The starting design is a 64-residue minibinder that rests its second and third helices, along with its C-terminal tail, against a CoA-binding protein from Clostridiaceae.

Target sequence: MDDKWYEAEDLMEFKNWVVAGNVMEPYKYAFRIMNALFRNGYNVHGLHPLDIHEDVARNFSEIKDKVDVLNLCVNPERGIEIVKDARAHGVDKVLAQPGARSSEIEEYCRNNGMAYVEGCTLVELGKL

Starting binder sequence: GLLDPFARRFERLMADPDATAEDFADLYVDFGMFGIRTRLSPGEKREHKALAARIDEAIGALID

Predicted complex (target, then binder):
């Protein structure tokens, strides 16, 4: 019952995403990911705990839509808290971008019924 | 080898005090796409994975 194993490509089959990162800064990595997801027909929300933008959620309680995948694009110290918030709101799949990866997050996911996948959304979208 | 241009780009970024997480992220994506689009030998696949891990680490040192 703990067989929620995915490759990054498999996660791209889910439609409802949250990108955690600096999603409103045009030159930032998370901005590129969020726009690429949007252009490819995904339902995507931005999340950052410190962002003061009306279109960016500060935590998962502010997101009313279904969420299938958390795409983690922040440093791991910030990321672990976002992952815990995601789990508390029923999100059980994490795609950890380069730079967002840690054994702490991986272990947390394993111990809490969450899939932890290291990958890159931009690379996966480039396959299409 | 086929990966040498990417390794050199990585080393230039590592030596650049003004390099950003975004500079390394651009390299990561370009390198990943190259790996998808190019037939690599088993040895080259190992080298690709090793360099991708180093780029990942460099991004982690810089992102907020």
């Amino acid at each position: 019952m703990d067989d929620k194993w995915y490759e990054a490509e498999d996660l791209m089959e889910f439609k409802n995403w949250v990108v955690a990162g600096n999603v409103m800064e045009p030159y930032k990595y998370a901005f590129r990911i969020m726009n690429a997801l949007f252009r490819n027909g995904y339902n995507v929300h931005g999340l950052h705990p410190l962002d003061i933008h009306e279109d960016v959620a500060r935590n998962f309680s502010e997101i009313k839509d279904k969420v299938d995948v958390l795409n983690l694009c922040v440093n791991p110290e910030r990321g672990i808290e976002i992952v815990k918030d995601a789990r508390a709101h029923g999100v059980d799949k994490v795609l950890a971008q380069p730079g967002a990866r840690s054994s702490e997050i991986e272990e947390y996911c394993r111990n809490n019924g969450m899939a932890y996948v290291e990958g890159c959304t931009l690379v996966e979208l480039g396959k299409l | 080898g086929l990966l040498d241009p990417f390794a050199r780009r990585f080393e230039r970024l590592m030596a650049d005090p003004d390099a950003t997480a975004e500079d390394f992220a651009d390299l990561y994506v370009d390198f990943g796409m190259f790996g998808i689009r190019t037939r690599l030998s088993p040895g080259e696949k190992r080298e690709h994975k090793a360099l991708a891990a180093r780029i990942d680490e460099a991004i982690g040192a810089l992102i907020d």

On binder helix 2, E22 and D26 form salt bridges with target K28 and R32. Binder A25, Y28, V29, M33 and I36 cover a surface that runs from target Y29 and P98 through C120, L122 and V123 to G126 and K127. On helix 3, binder D56 and I59 meet the target loop containing P98, G99 and R101, while I63 and D64 in the tail lie by target N75.

All structures and outcomes here are computed predictions, and none has been confirmed by experiment. Each step makes one mutation in the template, meaning the best design so far.

For this binder, D56T is predicted to be binding-neutral. The aspartate on helix 3 touches target P98, forms a salt bridge with R101 and hydrogen-bonds to the backbone of G99. Threonine retains only the P98 contact, which suggests that those polar interactions bring little net benefit. The starting design remains the template.

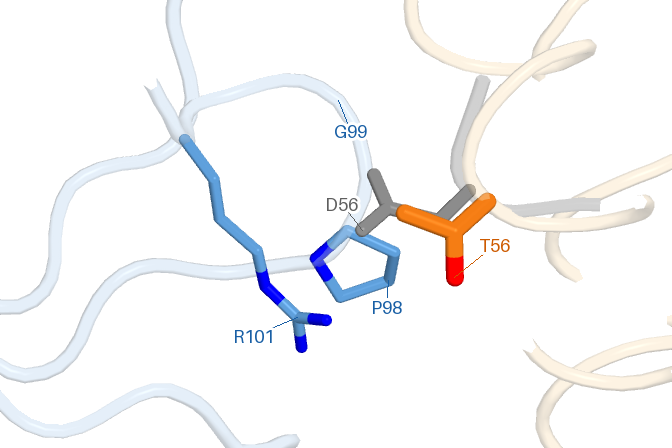
D56T beside target P98, G99 and R101, with the old side chain in gray, the new one in orange and target residues in blue. These views use one predicted model apiece and draw its polar contacts as dashes; the description keeps to bonds found in a majority of the models.

The model suggests that A25W leaves affinity about where it was. On helix 2, the alanine touches only target Y29, whereas tryptophan also reaches I33, Q97, P98 and C120. Meanwhile, binder E22 loses its packing against target K28. The gains and the loss may offset each other, and the mutation is not kept.

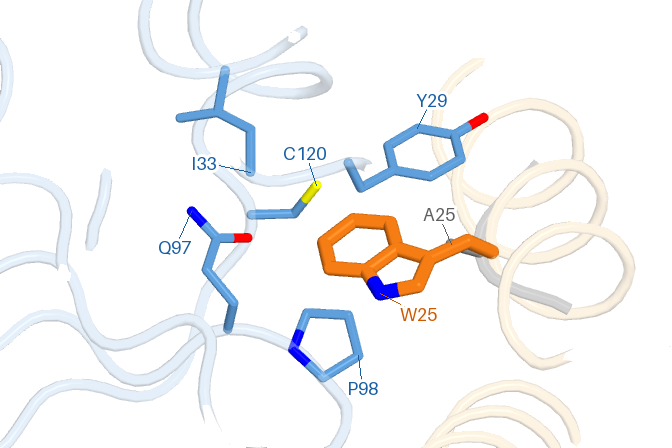
A25W with target Y29, I33, Q97, P98 and C120.

Relative to the template, V29L weakens the predicted association. Valine, in the middle of the helix 2 binding face, fits against target Y29 and L122. Leucine keeps L122 but exchanges Y29 for V123, and the backbone of binder A25 gains a hydrogen bond to target Y29. The shorter, beta-branched valine seems to suit this space better, and it stays.

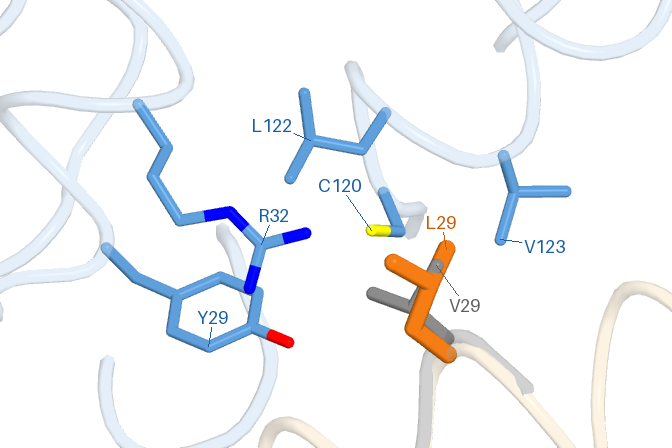
V29L among target Y29, R32, C120, L122 and V123.

I63P appears to hurt modelled binding badly. Isoleucine holds the binder's tail against target V74, N75 and G99, while proline finds no lasting contact. Neighboring binder D64 also rearranges, trading its hydrogen bonds to target N22 and the N75 backbone for other contacts with N75 and K28. Proline probably both removes a hydrophobic anchor and restricts the shape of the tail. The template keeps I63.

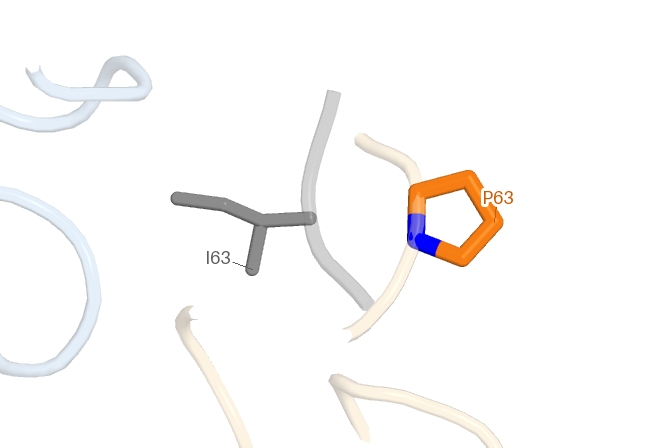
I63P, with the old binder laid onto the new pose.

If this binder is mutated by I59Q, it is expected to bind much less strongly. The helix 3 isoleucine lies against target P98 and G99. Glutamine preserves that contact and adds a hydrogen bond to the P98 backbone. A likely explanation is that the bond does not repay the cost of taking an amide out of water and placing it where a hydrocarbon fits. Isoleucine is retained.

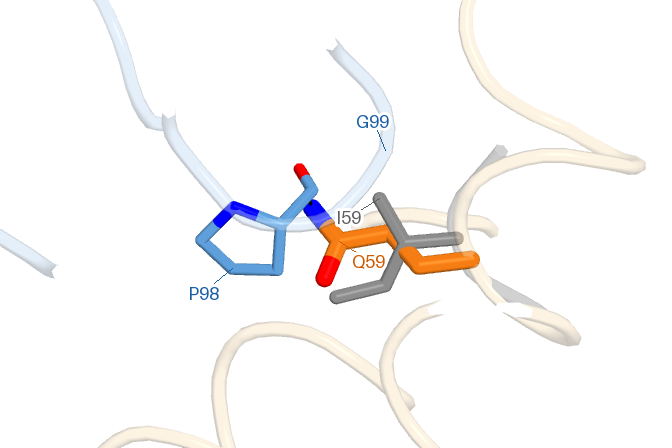
I59Q next to target P98 and G99.

If you make E22V in this binder, predicted binding goes down sharply. Glutamate, early in helix 2, lies along target K28 and pairs with its positive charge. Valine gives up that interaction and touches target Y29 instead. The small nonpolar contact appears to be a poor substitute for the salt bridge, so E22 stays.

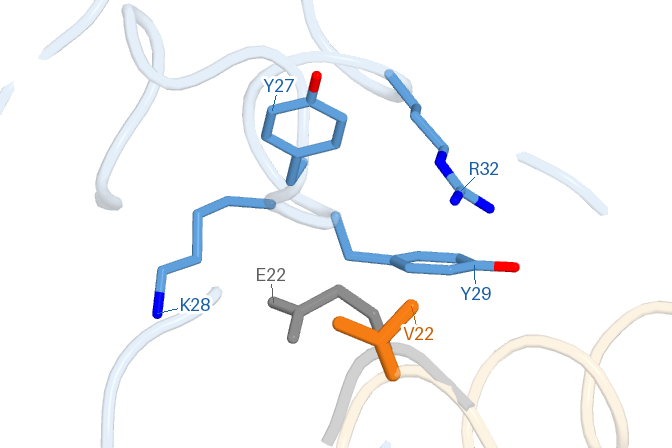
E22V with target Y27, K28, Y29 and R32.

For this binder, I36E is predicted to help binding. At the far end of helix 2, isoleucine rests against target K127. Glutamate maintains the contact and adds a salt bridge. Lysine has a hydrocarbon stem and a charged tip, and the gain plausibly arises because glutamate can engage both. I36E is carried forward into the template.

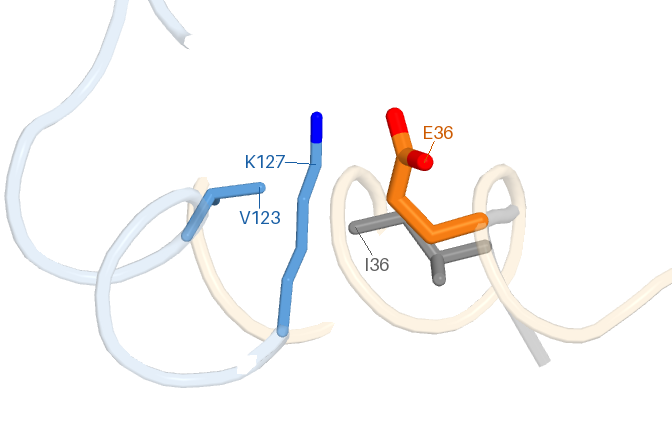
I36E near target V123 and K127.

According to the model, A25L leaves affinity essentially unchanged. Leucine keeps the alanine's contact with target Y29 and extends to P98. As with tryptophan, there is room for a larger side chain, but extra nonpolar contact alone seems to offer little. The template still carries only I36E.

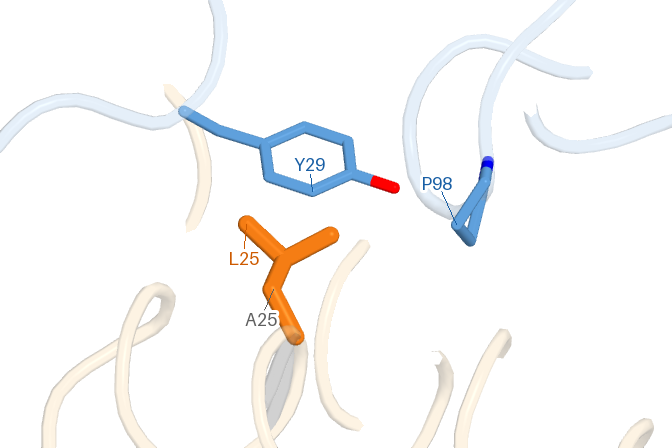
A25L beside target Y29 and P98.

Compared with the template, G60F weakens the computed association. The glycine on helix 3 only grazes target G99, whereas phenylalanine lies against both G99 and P76. The added contacts do not explain the decline, although a large ring may be awkward to accommodate so near the target's loops. The mutation is discarded.

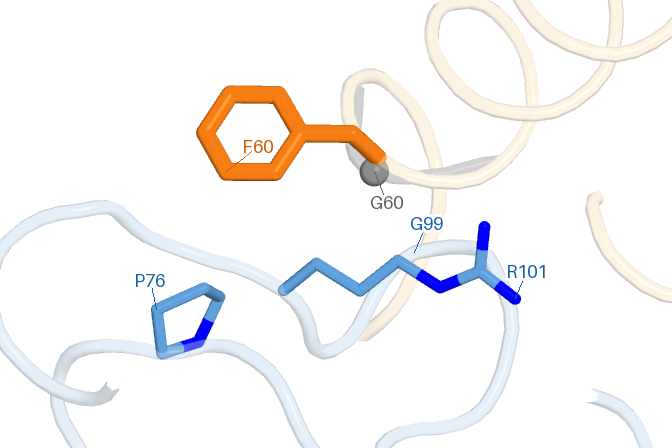
G60F with target P76, G99 and R101.

E22N looks very damaging to predicted binding. The shorter, neutral asparagine hydrogen-bonds to the backbone of target Y27 but loses the glutamate's packing and salt bridge with K28. Binder V29 also loses contact with target Y29. A polar replacement thus fares poorly, as the nonpolar valine does, pointing to the charge and reach of glutamate as the useful features. E22 remains.

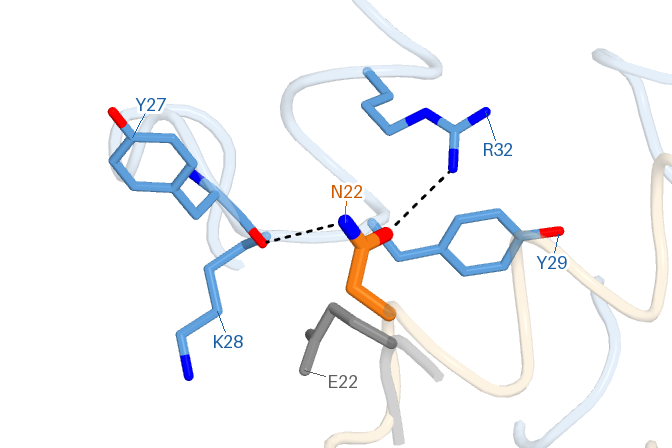
E22N alongside target Y27, K28, Y29 and R32.

With D56R, this binder is expected to bind far less strongly. Aspartate sits by target P98 and G99 and pairs with R101, but the arginine variant cannot be placed reliably on the target, so its contacts are uncertain. Added bulk and repulsion from target R101 are both plausible causes. Loss of the salt bridge alone is unlikely to be responsible, since threonine is tolerated. The template is unchanged.

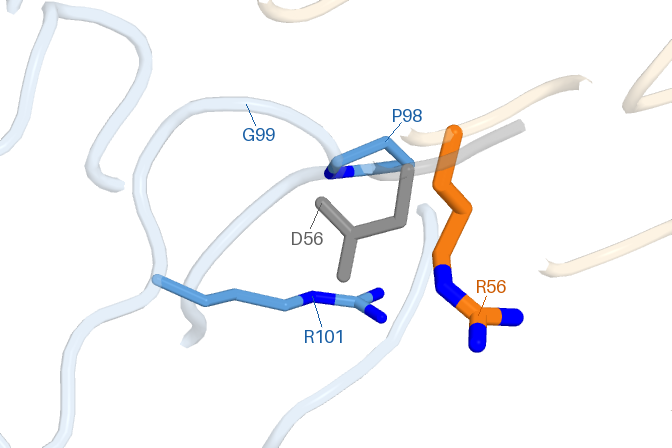
D56R with target P98, G99 and R101.

If you make A25Y, predicted binding goes up. Where alanine meets only target Y29, tyrosine lies against Y29 and P98 and hydrogen-bonds to Q97. Leucine and tryptophan also reach target P98, yet neither forms that bond and neither improves on its template. The comparison suggests that the advantage comes from a ring carrying a well-placed hydroxyl. A25Y joins I36E in the template.

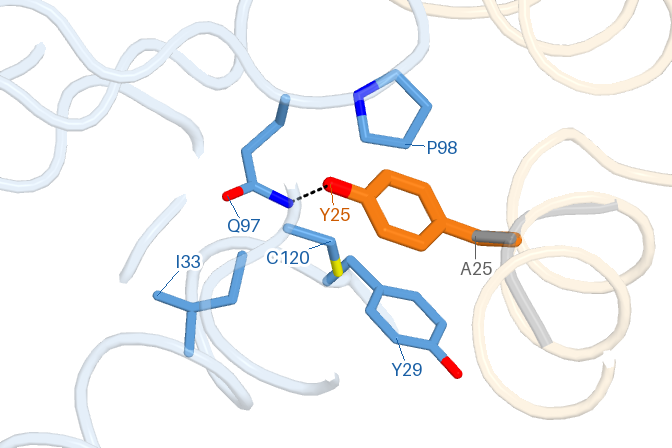
A25Y among target Y29, I33, Q97, P98 and C120.

Relative to this new template, R37P weakens the modelled association. Arginine only brushes target G126, and proline makes no persistent contact; elsewhere, binder E22 gains contact with target Y29. So little is lost directly that the cause may lie in the backbone. Proline lacks an amide hydrogen and could disturb helix 2 right beside binder E36. R37 is kept.

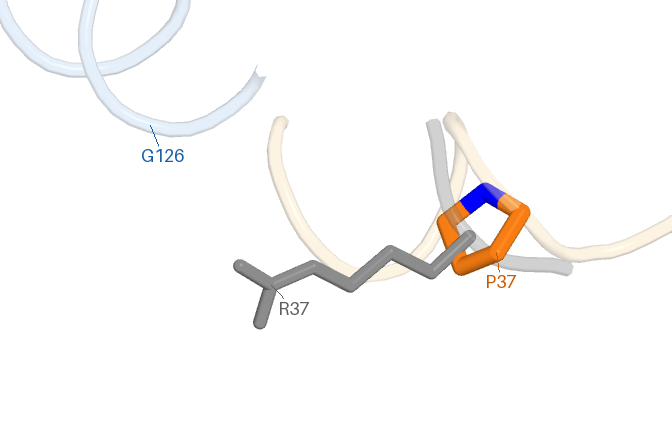
R37P near target G126.

K45R seems not to matter for predicted binding. Neither lysine nor arginine at this helix 3 position engages the target consistently, and the exchange preserves the positive charge. Binder E22 again picks up contact with target Y29, without evident benefit. The mutation is not adopted.

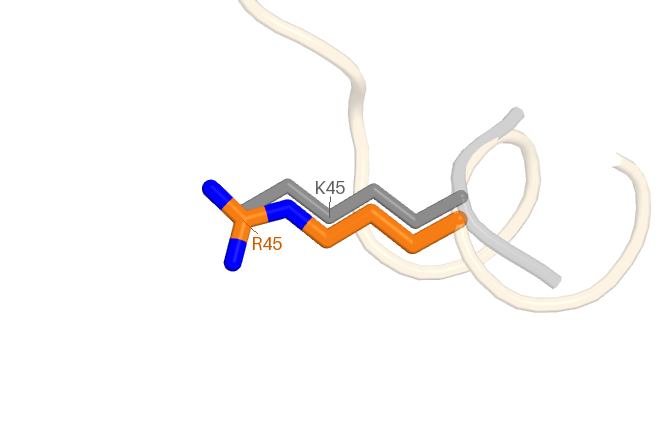
K45R, with no target residue close enough to be drawn.

If the binder carries G32M, it is expected to bind about as strongly as before. Methionine turns the glycine's marginal contact with target V123 into fuller packing. On the same helix, however, binder Y28 loses contact with target C120, and binder V29 with target L122. Packing appears to be redistributed with no net gain, and glycine stays.

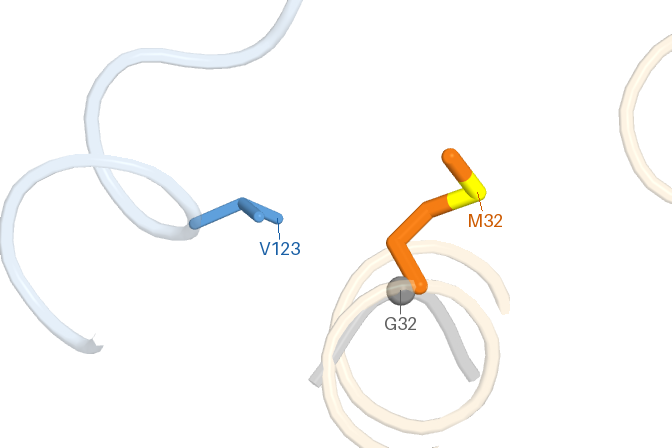
G32M beside target V123.

Make E22L, and computed binding goes down. Leucine spreads across target Y27, Y29 and R32 but cannot replace the salt bridge to K28. That lysine pairs with binder D64 instead, while binder D26 loses its packing against target Y29. The new contacts may explain why the penalty is milder than with valine or asparagine, but glutamate is still preferred and retained.

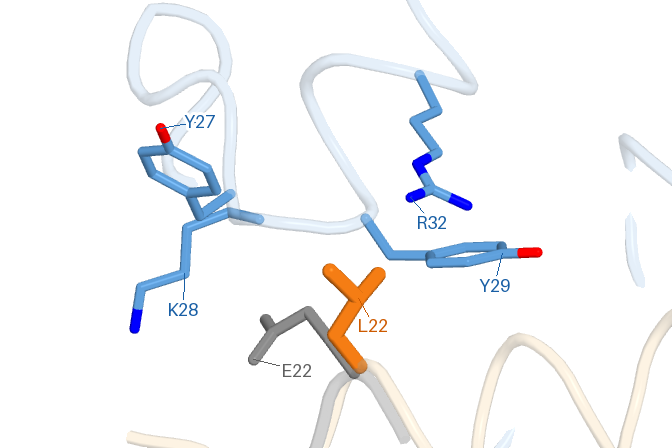
E22L with target Y27, K28, Y29 and R32.

For this binder, D56N is roughly neutral in the prediction. Asparagine is close to aspartate in size and preserves the contact with target P98 and the hydrogen bond to the G99 backbone, while losing the interactions with R101. Together with threonine, it suggests that a compact polar residue is sufficient here, even without a charge. The template keeps D56.

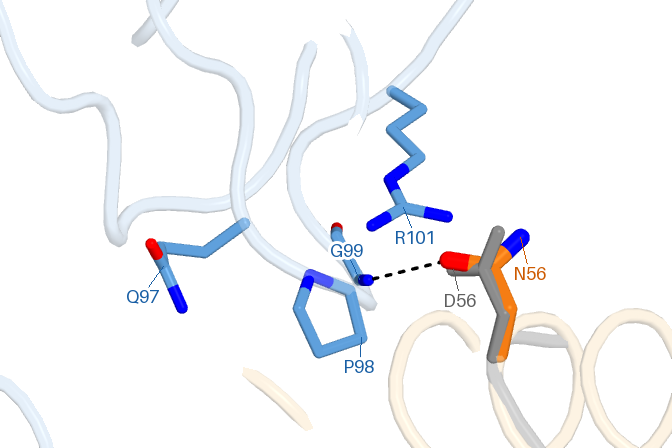
D56N next to target Q97, P98, G99 and R101.

The model suggests that Y28S leaves affinity lower than before. The helix 2 tyrosine spans target P98 and C120 and hydrogen-bonds to R101, whereas serine scarcely reaches P98. Binder D56 also loses packing against target R101, and binder E36 comes near the like charge of target E124. New contacts from binder E22 to target Y29 and binder D64 to target H48 do not make up the difference. The ring probably supplies both packing surface and reach for the hydroxyl, and Y28 stays.

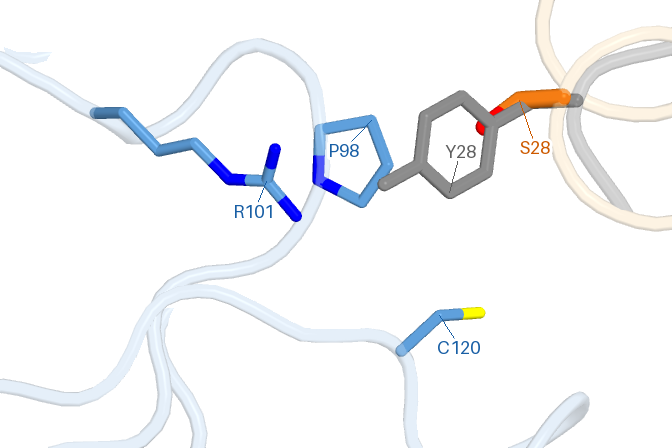
Y28S with target P98, R101 and C120.

Relative to the template, D56W greatly weakens the predicted association. Tryptophan touches target Q97, P98, R101, E118 and G119 but lacks the aspartate's polar bonds, and binder E57 takes over the salt bridge to R101. Binder Y28 loses its hydrogen bond to target R101, while binder I59 and I63 lose contact with target G99 and V74, respectively. The bulky ring seems to gain its contacts by displacing more valuable ones, and it is rejected.

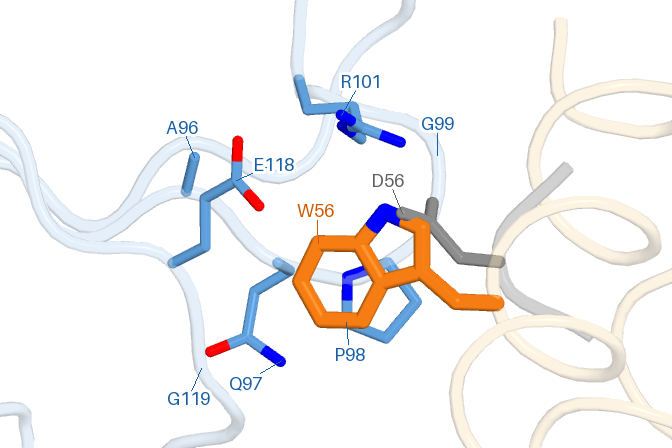
D56W among target A96, Q97, P98, G99, R101, E118 and G119.

The best design overall is A25Y/I36E. It is predicted to bind far better than the starting design, and its interface is modelled with confidence.

Final binder sequence: GLLDPFARRFERLMADPDATAEDFYDLYVDFGMFGERTRLSPGEKREHKALAARIDEAIGALID

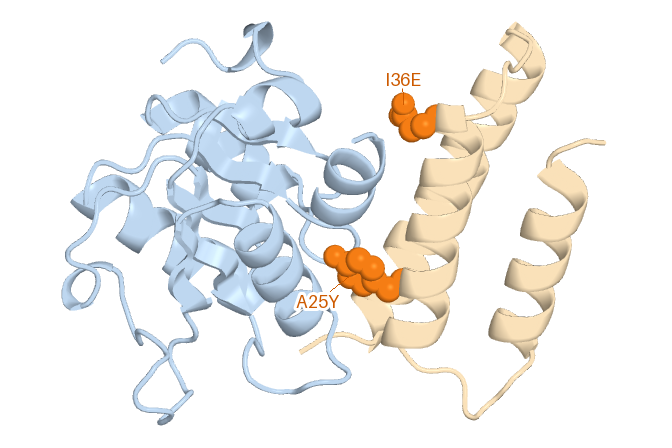
The whole final complex, with the target in pale blue, the binder in pale orange and the A25Y/I36E side chains as orange spheres.

Against this target, the predictions favor a helix 2 binding face with acidic ends and an aromatic and nonpolar center. Binder E22 and E36 pair with target K28 and K127. Between them, tyrosines at binder positions 25 and 28 both lie against target P98 and hydrogen-bond to Q97 and R101, respectively, and valine is preferred to leucine at binder position 29. Binder D26, M33 and D64 also contact the target, although their importance is untested.

On helix 3 and the tail, the predictions favor the hydrophobic isoleucines at binder positions 59 and 63, facing the target loops around G99 and V74. Binder position 56 accepts a compact polar residue, whether aspartate, asparagine or threonine. The changes they disfavor in the binder are loss of the acid at 22, loss of the ring at 28, a polar amide at 59, large side chains at 56 or 60, and proline at 37 or 63. Added contact alone brings no predicted gain in these steps, whereas both retained mutations preserve existing packing and add a polar interaction matched to a nearby target side chain.